A tryptophan on a helix of the target, a cystatin domain-containing protein from a flowering plant, is the landmark of this site. Our starting nanobody gathers framework side chains and residues from all three binding loops, CDR1 to CDR3, around it.

Target: MAFSASFSRSFSLLVIFSFLSLRFSSALRPGGRSAIPNVKSNTEVQDLGKFCVEKYNQVHDSRLVFSEVVQGERQVVSGMKYYLLIEAKDGDVLKKFDAVVVVQAWRHSKQMLSFSPSTD

Starting nanobody: QVQLQESGGGLVQPGGSLRLSCAASGSIFSSSFVGWYRQAPGKQREPVAISITERIIYYAEPVKGRFTISRDNAQNKVYLQMNSLKPEDTAVYYCWLFDYRTGESSWGQGTQVTVSS

All structures and binding changes here come from computer prediction, with nothing measured in the lab. Numbering runs sequentially along each chain, without an antibody scheme, making our landmark Trp106. Mutations are always in the nanobody, and each mutant is compared with the parent sequence, the best design so far.

Phe33 in CDR1 and Ile50 and Ile52 in CDR2 surround the target's Trp106, with Phe33 also touching its Gly79 and Ile52 its Ser78. Do F33W, I50V and I52F together favour or disfavour binding?

Prediction: They disfavour it, and no reliable binding arrangement emerges. Two enlarged side chains may crowd the site.

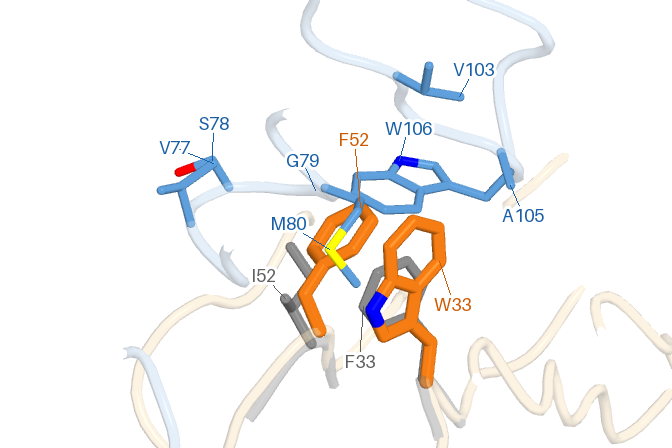
I52F and F33W are overlaid on the parent's pose near target Ser78, Gly79 and Trp106, with old side chains gray, new ones orange and target residues blue. Only one of the repeated predictions is pictured each time, with dashes for its possible hydrogen bonds; the description keeps to bonds found in a majority of the models.

In CDR3, Phe98 touches target Ala105, and Tyr100 touches target Val76 and Met80. Is a mutant combining F98M and Y100L with I50V, beside the tryptophan, the better binder?

Prediction: No, it is worse, and its placement is uncertain. Giving up two flat rings may cost packing.

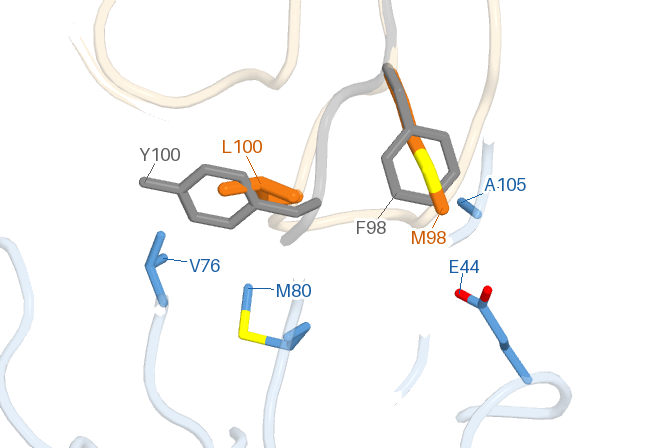
Y100L and F98M are overlaid on the parent's pose near target Val76, Met80 and Ala105.

Ile56 in CDR2 rests against target Val77 and Ser78, while Phe33 and Tyr100 make the contacts just described. Would binding suffer with F33A, I56N and Y100F?

Prediction: Yes, it would suffer, with no dependable pose. Lost hydrophobic surface is a plausible cause.

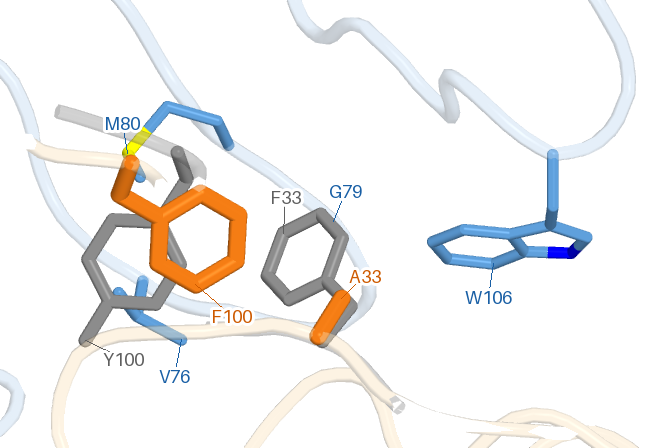
Y100F and F33A are overlaid on the parent's pose near target Val76, Gly79, Met80 and Trp106.

Return to Phe98, against target Ala105. Does F98Y, which adds only a hydroxyl, disrupt association?

Prediction: No, association is promoted, and F98Y joins the parent sequence. Tyr98 keeps the alanine contact, and Phe33 now reaches target Met80. The hydroxyl shows no hydrogen bond here, so the contacts explain little of the gain.

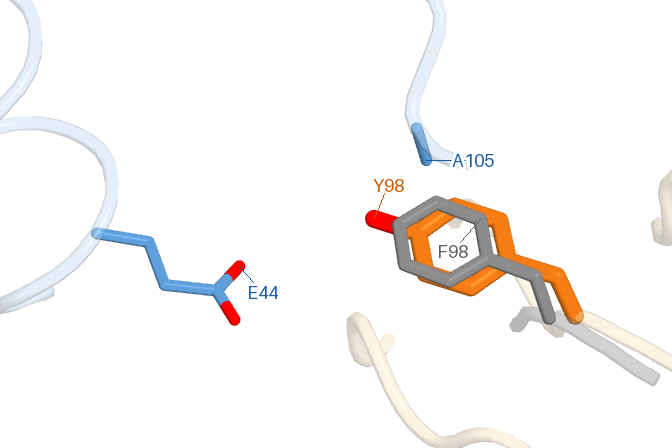
F98Y is shown with target Glu44 and Ala105.

Ile50 and CDR3's Trp96 both lean on target Trp106, while Gly103 grazes target Glu44. Is binding lower or higher after I50V, W96Y and G103D?

Prediction: Much lower, without a convincing pose. Smaller side chains may loosen the enclosure around the tryptophan, and aspartate may repel the glutamate.

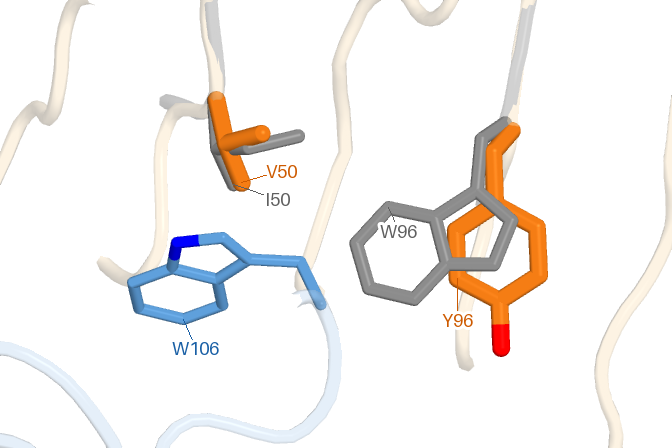
W96Y and I50V are overlaid on the parent's pose beside target Trp106.

Ile52 touches target Ser78 and Trp106, Ile57 in CDR2 has no steady partner, and Arg101 in CDR3 hydrogen-bonds through its backbone to target Arg74. True or false: I52L, I57L and R101D make a weaker binder?

Prediction: False, it becomes far stronger, and all three are kept. Leu52 turns to target Val76, while Leu57 takes up Ser78 and Trp106. Asp101 forms a salt bridge with target Arg74 and a hydrogen bond to target Asn42, and the nanobody's Arg55 bonds to the Val76 backbone. Replacing like charges with opposite ones probably helps, but the repacking could matter as much.

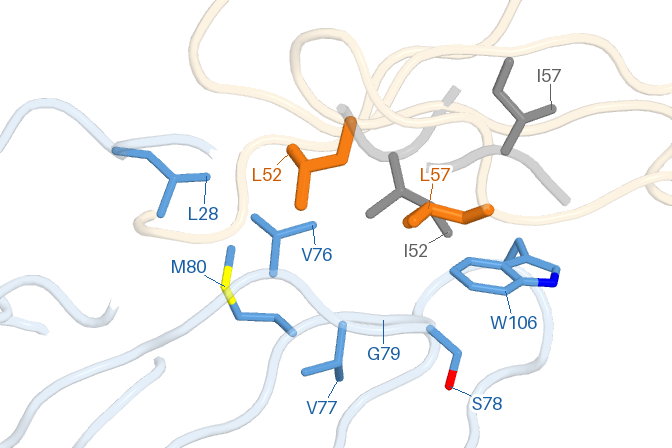
I52L and I57L are shown near target Val76, Ser78 and Trp106, with the old binder overlaid on the new pose.

Asp101 now holds target Asn42 and Arg74, Tyr100 touches target Arg74 and Met80, and CDR2's Tyr58 touches target Trp106 and Arg107. Do Y58T, Y100F and D101E favour or disfavour binding?

Prediction: They strongly disfavour it. Glu101 retains the salt bridge and Phe100 the packing, but Thr58 misses Arg107, the pose shifts, and the hydrogen bonds to target Asn42 and Val76 disappear. Preserving charge evidently need not preserve fit.

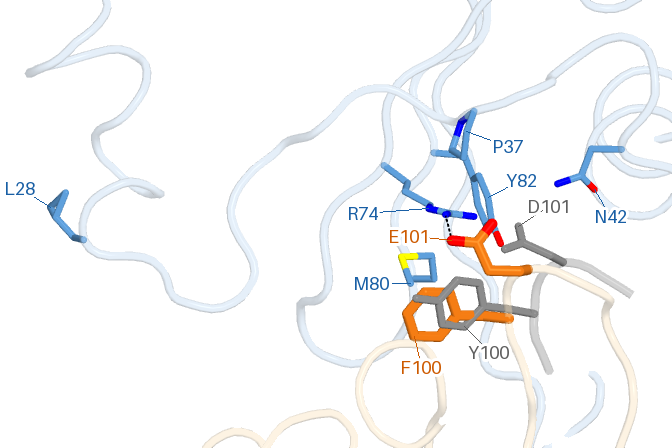
Y100F and D101E are shown with target Asn42, Arg74 and Met80.

Suppose we remove the Tyr100 side chain, which lies against target Arg74 and Met80. Is the Y100G mutant the better binder?

Prediction: Yes, far better, and Y100G is carried forward. Gly100 only brushes the target, but Tyr98 gains packing and a hydrogen bond with target Glu44, and Asp101 pairs backbone to backbone with target Thr43. Less bulk or more backbone freedom probably lets CDR3 settle closer.

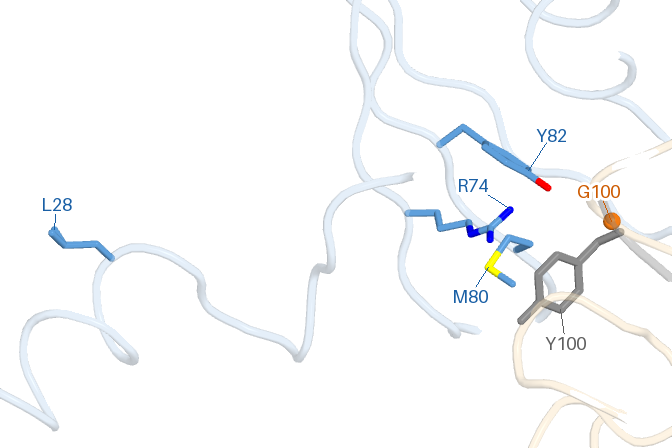
Y100G is shown with target Arg74, Met80 and Tyr82.

Leu52 contacts target Val76 and Met80, Leu57 contacts target Ser78 and Trp106, and Tyr98 bonds to target Glu44. Would binding suffer with L52F, L57E and Y98F?

Prediction: Yes, severely, and no clear pose remains. Added bulk, a charge beside the tryptophan and a missing hydroxyl could each contribute.

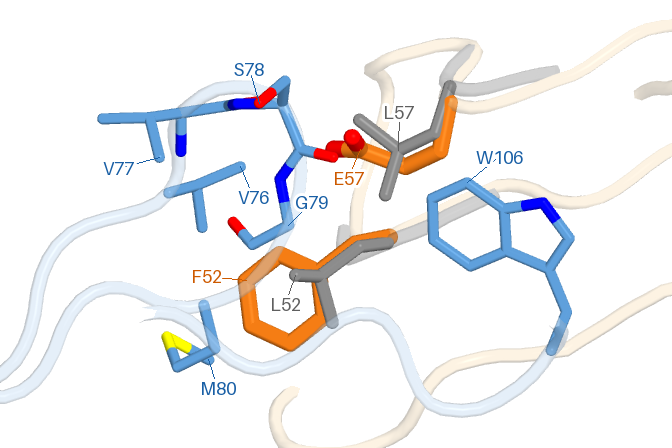
L52F and L57E are overlaid on the parent's pose near target Val76, Ser78, Met80 and Trp106.

Arg55 in CDR2 bonds to target Val76, Asp101 engages target Asn42, Thr43, Glu44 and Arg74, and Thr102 skims Thr43 and Glu44. Do R55K, D101L and T102V disrupt association?

Prediction: Yes, greatly. Lys55 bonds to the target's Val77 backbone instead, and Val102 stays peripheral. Leu101 keeps Asn42 packing and the Thr43 backbone bond but loses the other polar links, a likely source of the damage.

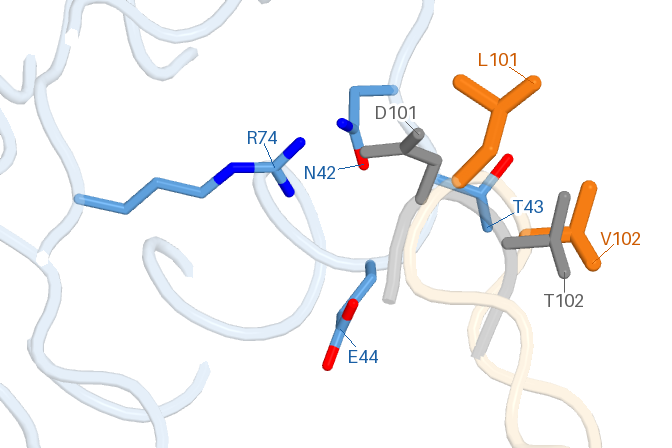
D101L and T102V are shown with target Asn42, Thr43, Glu44 and Arg74.

Take the same Asp101 and Thr102, along with CDR2's Thr53, which scarcely reaches target Val76. Is binding lower or higher after T53M, D101L and T102D?

Prediction: Much lower, with no trustworthy pose. In this combination, an aspartate one position along apparently cannot stand in for Asp101.

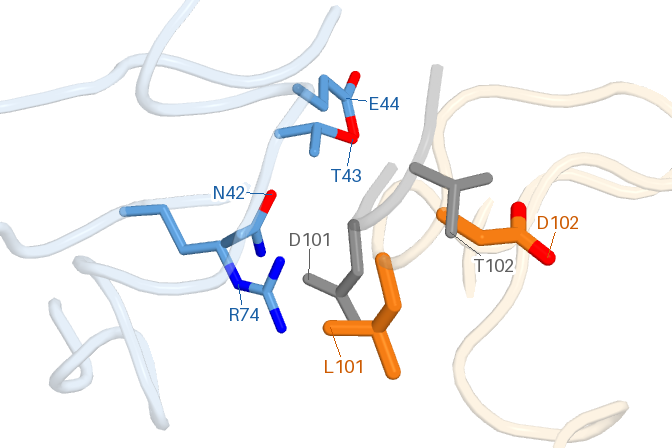
D101L and T102D are shown with target Asn42, Thr43, Glu44 and Arg74.

Leu57 sits against target Ser78 and Trp106. True or false: L57F weakens binding?

Prediction: True, it becomes far weaker, and the pose is unresolved. Phenylalanine is hydrophobic too, so size and shape probably matter here.

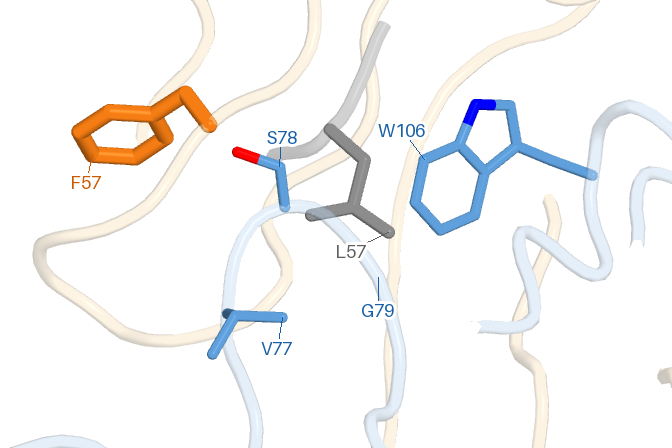
L57F is shown with target Ser78 and Trp106.

Next door, Tyr58 rests on target Trp106. Does Y58V favour or disfavour binding?

Prediction: It strongly disfavours binding, leaving the placement in doubt. Valine likely lacks the reach and broad face of the ring.

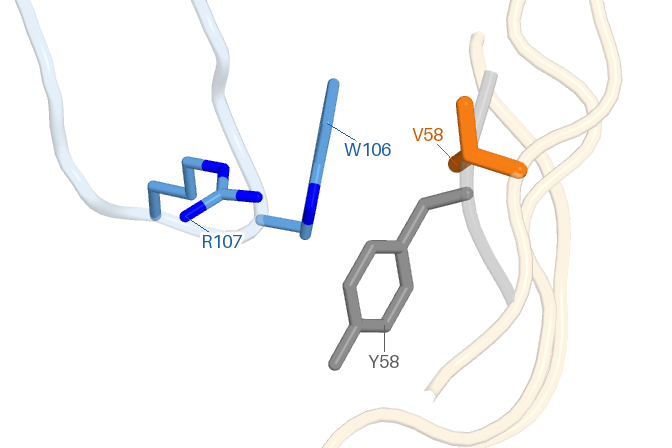
Y58V is overlaid on the parent's pose near target Trp106 and Arg107.

Tyr98 touches target Ala105 and hydrogen-bonds to target Glu44. Is the Y98H mutant the better binder?

Prediction: No, it is worse. His98 keeps Ala105 but loses Glu44, presumably because the shorter side chain cannot span the gap.

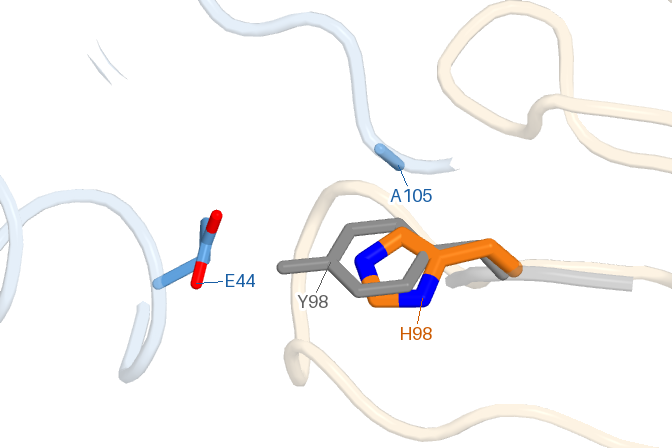
Y98H is shown with target Glu44 and Ala105.

Consider Leu57 again, against target Ser78 and Trp106. Would binding suffer with L57P?

Prediction: Yes, badly, and no credible pose appears. Proline may both shorten the contact and distort the CDR2 backbone.

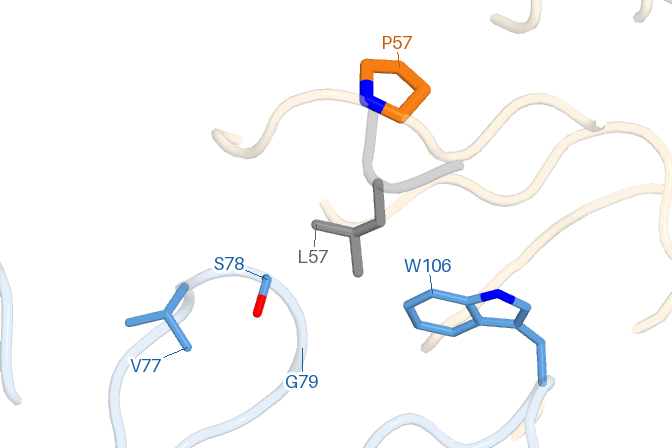
L57P is overlaid on the parent's pose near target Ser78 and Trp106.

Arg55 lies along target Val76 and hydrogen-bonds to its backbone. Does R55L disrupt association?

Prediction: Yes, severely, with no settled pose. Leucine's side chain cannot donate a hydrogen bond, which may explain the loss.

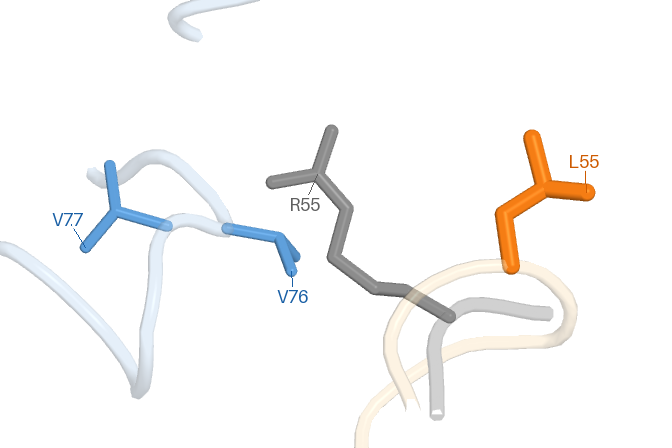
R55L is overlaid on the parent's pose near target Val76 and Val77.

The best design overall carries I52L, I57L, F98Y, Y100G and R101D. It has a confidently modelled interface and is predicted to bind far better than the start.

Final nanobody: QVQLQESGGGLVQPGGSLRLSCAASGSIFSSSFVGWYRQAPGKQREPVAISLTERILYYAEPVKGRFTISRDNAQNKVYLQMNSLKPEDTAVYYCWLYDGDTGESSWGQGTQVTVSS

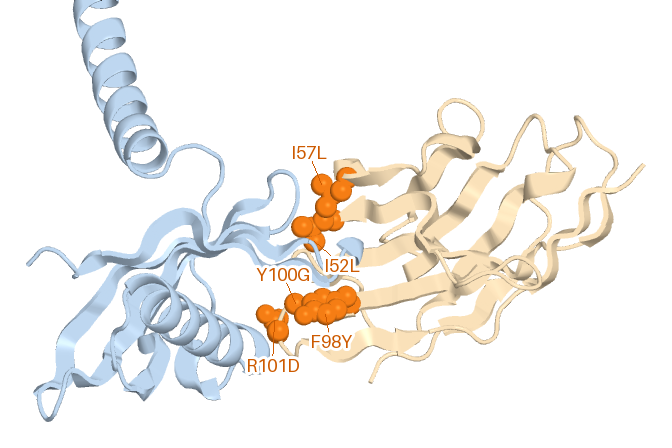
The whole final complex shows the target in pale blue and the binder in pale orange, with side chains that differ from the start as orange spheres.

So what does this target want? Around its Trp106, the predictions favour a hydrophobic enclosure made of the nanobody's Phe33, Pro47, Ile50, Leu57, Tyr58 and Trp96. Single mutations support leucine over phenylalanine or proline at 57, and tyrosine over valine at 58. At target Val76, the favoured design offers aliphatic packing from Leu52 and a long hydrogen-bond donor in Arg55.

At the polar patch of target Asn42, Thr43, Glu44 and Arg74, the predictions favour a tyrosine hydroxyl at 98, glycine at 100 and a short acidic side chain at 101, though the evidence for Asp101, as for Leu52, comes only from combined mutations. They argue against bulk at 100, trimming the tryptophan's enclosure, and trading these polar links for hydrophobic side chains.